Researcher: The target is a resolvase/invertase-type recombinase catalytic domain-containing protein from Nocardia farcinica, possibly a single domain of it: MTTAIGYIRQEHAGRDTDQLRALIEACAQRRGLDLAEIYIAELKEFMPLLVLLERMHTVHAQVVIAPTAEHIWSHRRAITEQAEMVIARPEQAWPHRHRWPLPDAVRTW

The starting design is a 64-residue minibinder: STPEERFERSVKKFKGVIAVVIEDQGLDDEQIDEMFDKMEEKAKDPDFLAIIKEVRKEIKAQLA

Predicted complex (target, then binder):
Amino acid sequence: MTTAIGYIRQEHAGRDTDQLRALIEACAQRRGLDLAEIYIAELKEFMPLLVLLERMHTVHAQVVIAPTAEHIWSHRRAITEQAEMVIARPEQAWPHRHRWPLPDAVRTW
Amino acid sequence: STPEERFERSVKKFKGVIAVVIEDQGLDDEQIDEMFDKMEEKAKDPDFLAIIKEVRKEIKAQLA
Repeated sequence: MTTAIGYIRQEHAGRDTDQLRALIEACAQRRGLDLAEIYIAELKEFMPLLVLLERMHTVHAQVVIAPTAEHIWSHRRAITEQAEMVIARPEQAWPHRHRWPLPDAVRTW
Repeated sequence: STPEERFERSVKKFKGVIAVVIEDQGLDDEQIDEMFDKMEEKAKDPDFLAIIKEVRKEIKAQLA
């Protein structure tokens, strides 16, 4: 069974964290993934992408699931270098090593 | 696979991720060094810390 990790950025969660967790859990269940944990990056977390990558290594996650695009989109190139990227609502997925169009220059860490 | 083979594979993989970060954000040498300093300070998993240190070493050698 393929292992997944959930990813929520608190700055985009508002008061709906429980609802966002449920979206990720339901998505993992529909896709037959073993959801090892959900990482919630707090507002003042230094470089949450790097924390996510460490947790992915620790649990051997091959898939990252975000509840909606705003939580993960700025990290999409780095995430897909490491894993499959999934957005739960609307449900959409990009494979490991997906070829992205050239990005605008935007700092994301 | 052996632990050594898994470590080397992890280093290669993480190096690819870091290269993407450097390119996307246009980091210069000072910013790259600061990023690694903070990663090493923040890391909690000793196996991941070892990967960070080896990737840092390899990237620094490539910039020389």

How does it sit?

Modeller: The structures and binding effects here are computed rather than measured, and may be mistaken. In binder helix 1, K13, F14 and V17 cover a patch formed by target L53, E81 and Q82, while V20 meets target R77. In helix 2, M35, K38 and M39 cover target F46, M47 and L50, and K42 forms a salt bridge with target E45. Binder loop residues K44 and D45 make backbone hydrogen bonds to target E54, and D45 also bonds to target T58. From helix 3, F48 rests against target L53, E54 and H57.

Researcher: What does F48->Y do to the binder?

Modeller: Predicted affinity falls. Tyrosine adds only a hydroxyl and keeps target E54 and H57, but it loses target L53, and binder D45 loses its bond to target T58.

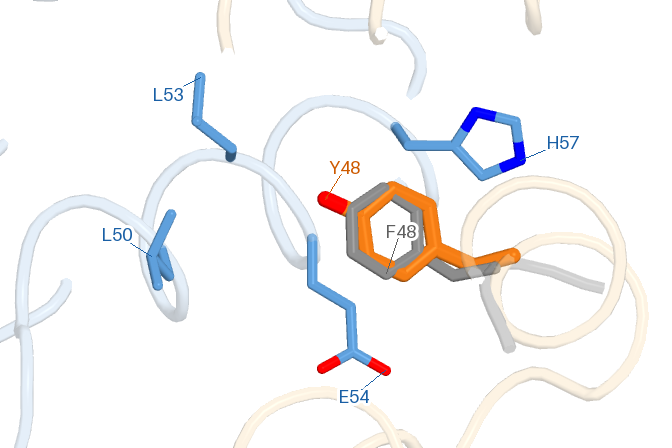
F48->Y, with the old side chain gray, the new one orange, and target L50, L53, E54 and H57 blue. The close-ups each come from a single predicted structure, whose polar contacts are dashed; some don't hold up in repeat predictions, and the text doesn't count them.

Researcher: And E23->Q + K42->R + F48->M?

Modeller: The modelled interaction gets weaker. Arginine moves the salt bridge from target E45 to E54, methionine keeps only target H57, and position 23 has no steady contact either way. The loop's backbone bonds and binder F14's packing also go, though no single edit can be blamed.

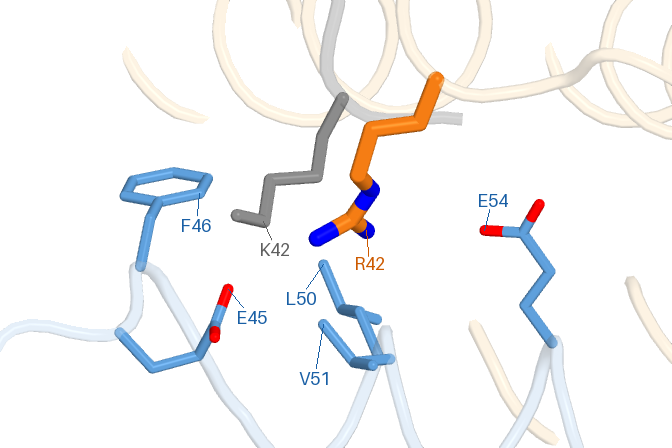
K42->R beside target E45, V51 and E54.

Researcher: What about F48->Q alone?

Modeller: Predicted affinity falls sharply, and the candidate has no reliable placement. A polar amide probably cannot replace an aromatic ring against target L53 and H57.

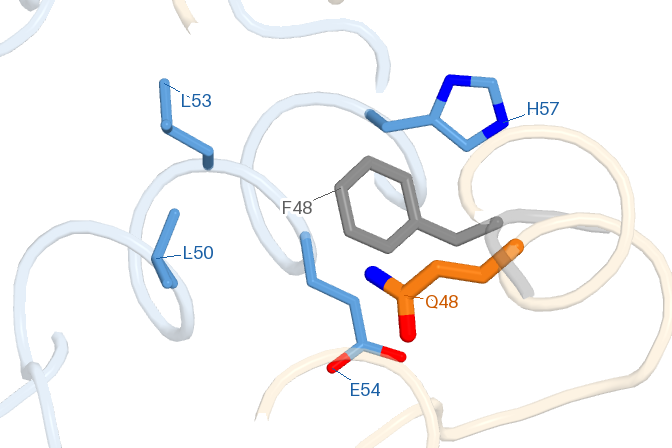
F48->Q laid onto the earlier pose, near target L53, E54 and H57.

Researcher: How does D24->M + D45->N + F48->N fare?

Modeller: The modelled interaction gets much weaker, leaving the binding geometry uncertain. Losing the ring may contribute, but the binder also gives up acids near target R77 and T58.

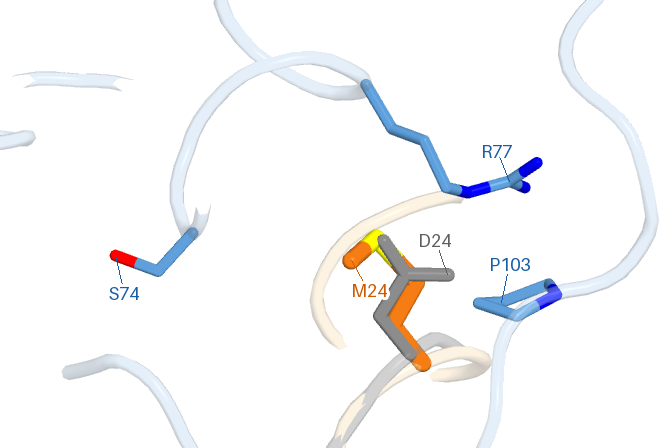
D24->M laid onto the earlier pose, near target S74, R77 and P103.

Researcher: And G16->K + V17->H + G26->Q?

Modeller: There is a large fall in predicted affinity, with no dependable pose. Neither glycine has a steady target contact, whereas V17 sits against target L53, E81 and Q82. The bigger, more polar histidine is therefore a plausible culprit.

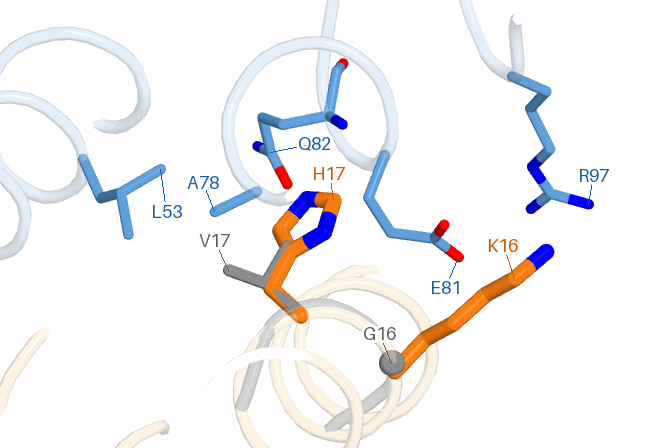
V17->H and G16->K laid onto the earlier pose, near target L53, E81 and Q82.

Researcher: What happens with Q25->N + D45->E + F48->I?

Modeller: Predicted affinity falls steeply, and the candidate cannot be placed with confidence. Binder Q25 has no steady contact to lose, so the likelier causes are a longer acid beside target T58 and a branched side chain replacing the flat ring.

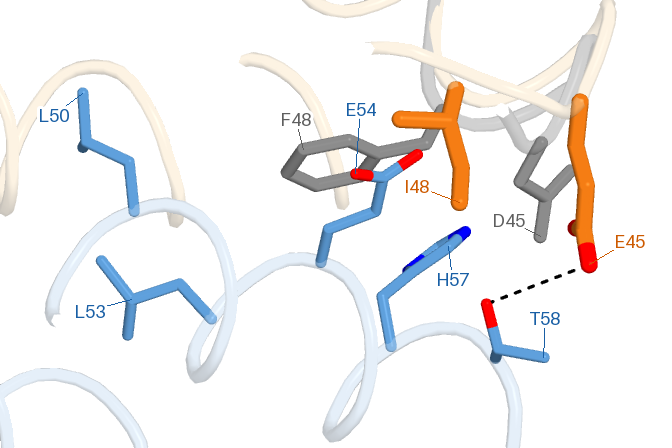
F48->I and D45->E near target L53, E54, H57 and T58.

Researcher: What does G16->K do by itself?

Modeller: Predicted affinity rises greatly, making this the best design so far, and the edit is carried forward. The lysine only grazes target E81, but binder E23 gains a salt bridge with target R77. Replacing a flexible glycine may steady helix 1. This also points to V17->H, G26->Q or both as the earlier trouble.

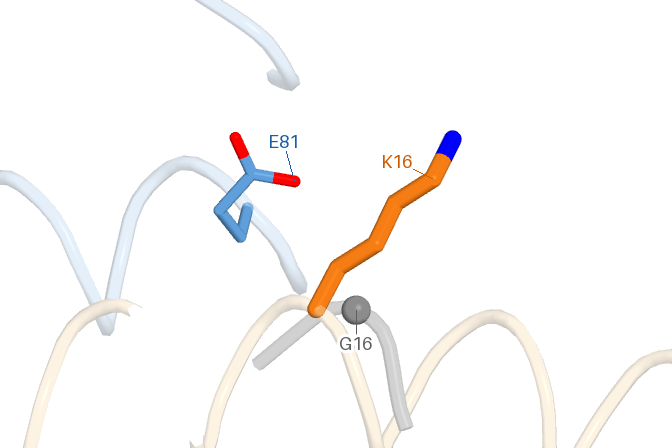
G16->K beside target E81.

Researcher: On that design, what does K38->W do?

Modeller: The modelled interaction becomes far weaker. Lysine rests on target F46, while tryptophan also reaches target M47, L50 and V51. However, binder F48 loses target L53, so the bulky ring may gain its contacts at the expense of the overall fit.

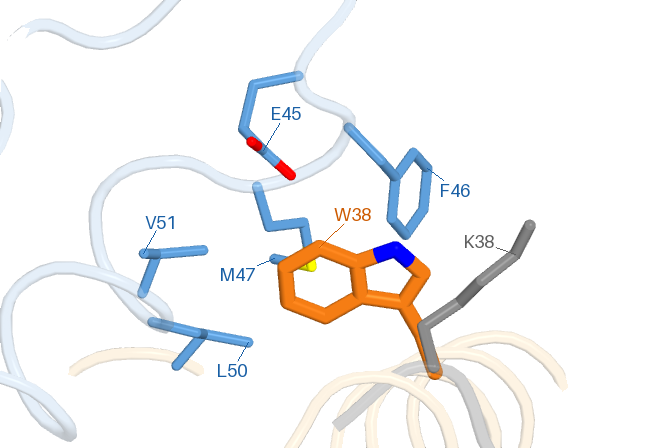
K38->W near target F46, M47, L50 and V51.

Researcher: And F48->Y, now with K16 in place?

Modeller: Predicted affinity falls. The ring again loses target L53, and binder D45 loses its bonds to both target E54 and T58. In this setting, accommodating the hydroxyl may shift the neighbouring loop.

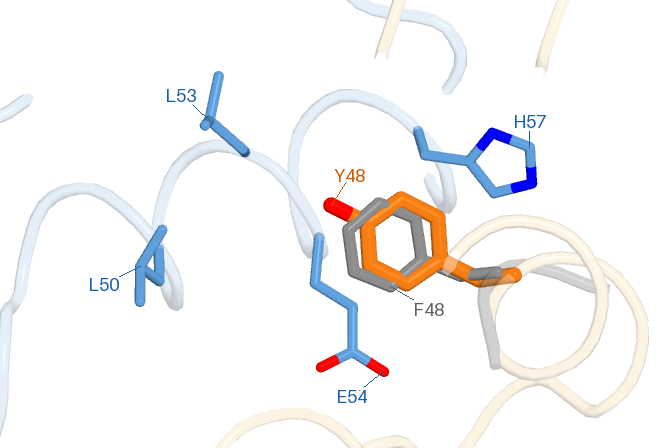
F48->Y near target L50, L53, E54 and H57.

Researcher: How about D24->E?

Modeller: It makes the modelled interaction much weaker. In the best design so far, binder D24 lies against target R77 and forms a salt bridge with it. Glutamate keeps both contacts, but binder E23 loses its own bridge. The longer acid perhaps disturbs an arrangement in which both share the arginine.

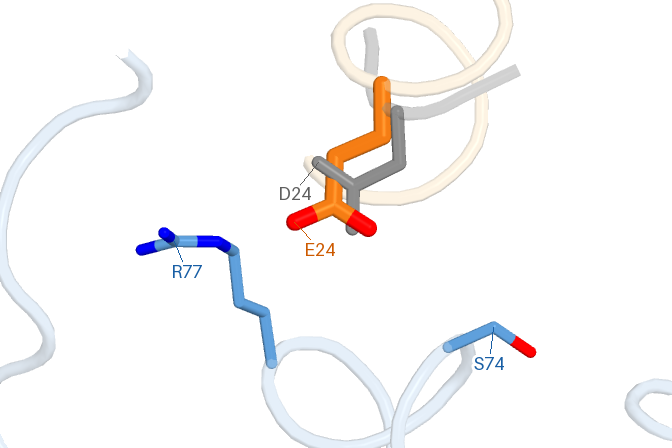
D24->E beside target S74 and R77.

Researcher: What comes of E34->Q?

Modeller: Predicted affinity goes down. Binder E34 leans on target F46, whereas glutamine makes no lasting contact. The two are similar in size, and the contacts do not explain why the charge matters.

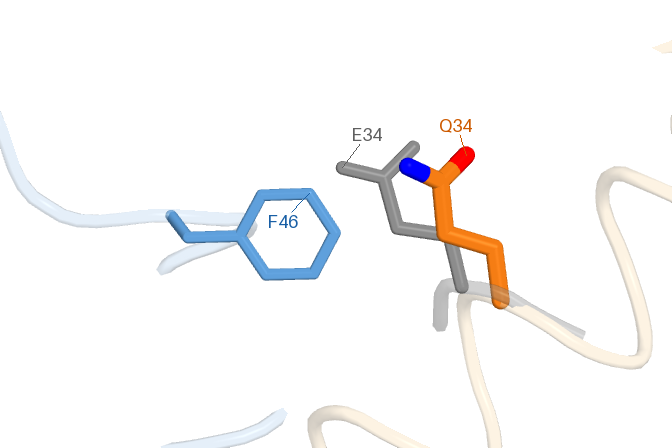
E34->Q near target F46.

Researcher: And D45->S?

Modeller: The modelled interaction weakens greatly. Serine keeps the backbone bond to target E54 but loses the bond to target T58, probably because it is shorter and lacks the carboxylate. A new contact between binder V20 and target E81 does not compensate.

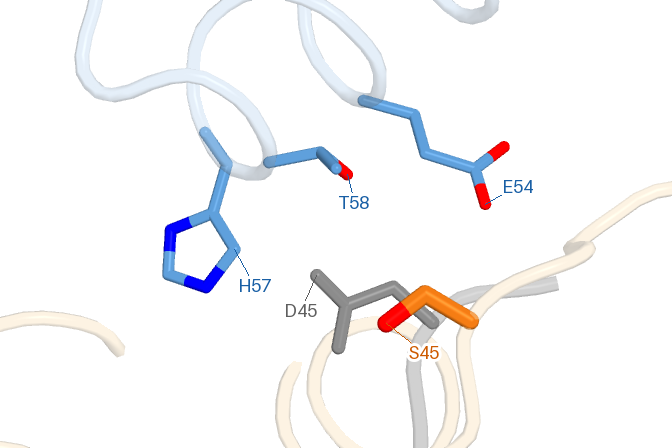
D45->S near target E54, H57 and T58.

Researcher: How does V21->N + L27->F + K44->Y fare?

Modeller: Predicted affinity falls a long way, and no reliable pose emerges. Binder V21 and L27 only brush the target around M47, and K44 makes a backbone bond to target E54. The edits might disrupt the binder's own packing, but their effects cannot be separated.

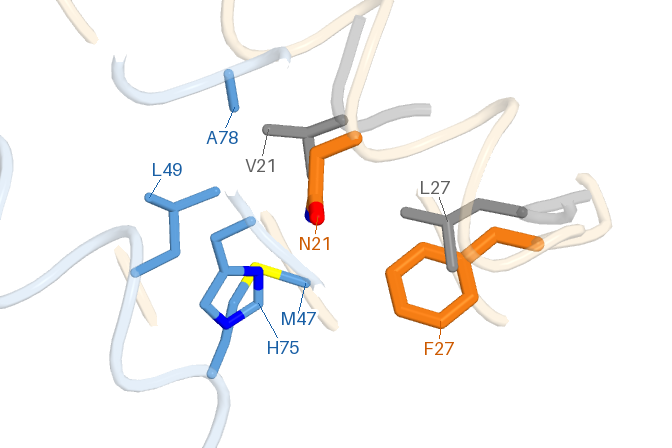
V21->N and L27->F near target M47, L49, H75 and A78.

Researcher: What about D24->H?

Modeller: The modelled interaction gets far weaker. Histidine hardly reaches target R77, and the salt bridges from binder positions 23 and 24 both disappear. Packing elsewhere is reshuffled, with binder V17 losing target L53 and binder F48 gaining target L50, among other changes. Together with D24->E, this suggests that both charge and length matter here.

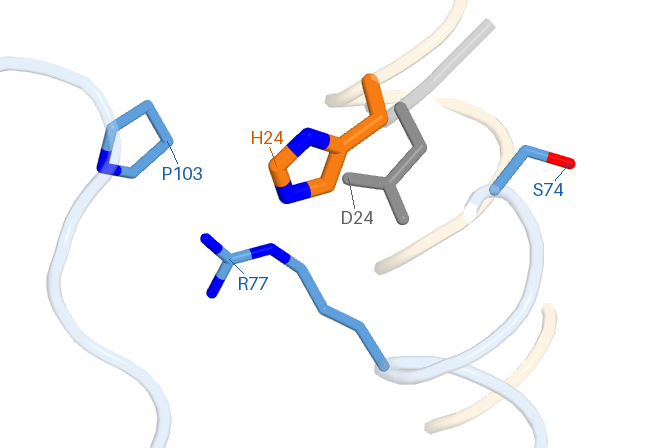
D24->H near target S74, R77 and P103.

Researcher: And E34->Q + K42->N + D45->T?

Modeller: Predicted affinity falls. Glutamine only skims target F46, asparagine gives up the salt bridge to target E45, and threonine loses the bonds to target E54 and T58. Binder F48 also slips off target L53. Any of these losses could contribute.

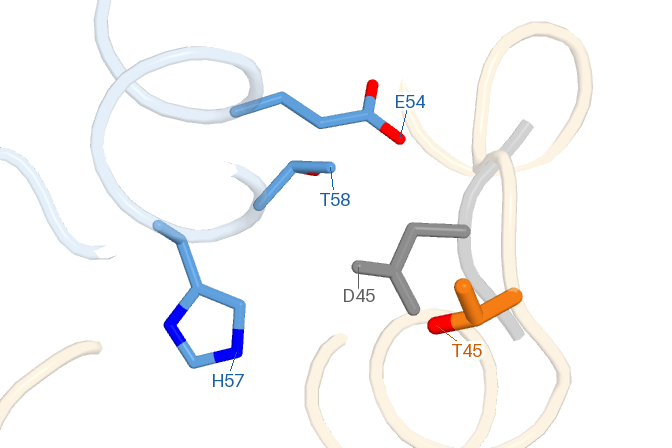
D45->T near target E54, H57 and T58.

Researcher: What does F14->E + K16->A + F48->Y do?

Modeller: The modelled interaction gets much stronger, and this becomes the best design so far. Binder E14 only lightly touches target L53 and Q82, but A16 settles against target E81, and binder V17 gains target A78. This time Y48 holds target L53 along with E54 and H57. Removing the bulky F14 may leave room for tyrosine to fit, while alanine, like lysine, favors a helix. No candidate isolates the source of the gain.

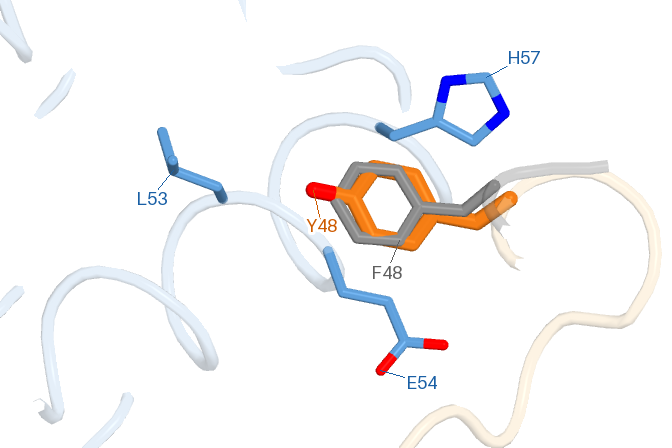
F48->Y beside target L53, E54 and H57.

Researcher: Which design is best overall?

Modeller: That one, with predicted affinity far above the start and a confidently modelled interface. Relative to the start, it carries F14->E + G16->A + F48->Y: STPEERFERSVKKEKAVIAVVIEDQGLDDEQIDEMFDKMEEKAKDPDYLAIIKEVRKEIKAQLA

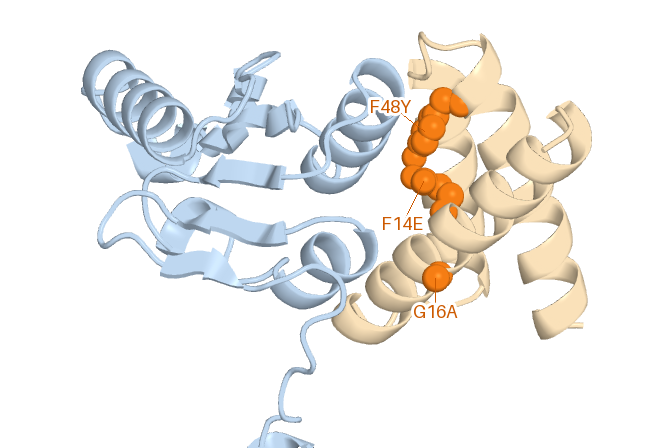
The final complex, with the target pale blue, the binder pale orange, and side chains that differ from the start as orange spheres.

Researcher: What does this target want from a binder?

Modeller: The predictions favor a nonpolar centre, with binder V17, M35 and M39 covering target M47, L50, L53 and A78, and an aromatic ring at binder position 48 against target L53, E54 and H57. Tyrosine does worse than phenylalanine as a lone edit, and is favored only in the company of E14 and A16. At binder position 16, a helix-friendly residue appears preferable to glycine.

Around that centre, the predictions favor short acids on the binder, D24 facing target R77 and D45 facing target T58. They also support keeping binder E34 and K38 against target F46, and the best design retains K42 opposite target E45. They argue against a nonaromatic residue at 48, tryptophan at 38, and lengthening or neutralizing the acid at 24 or replacing the one at 45.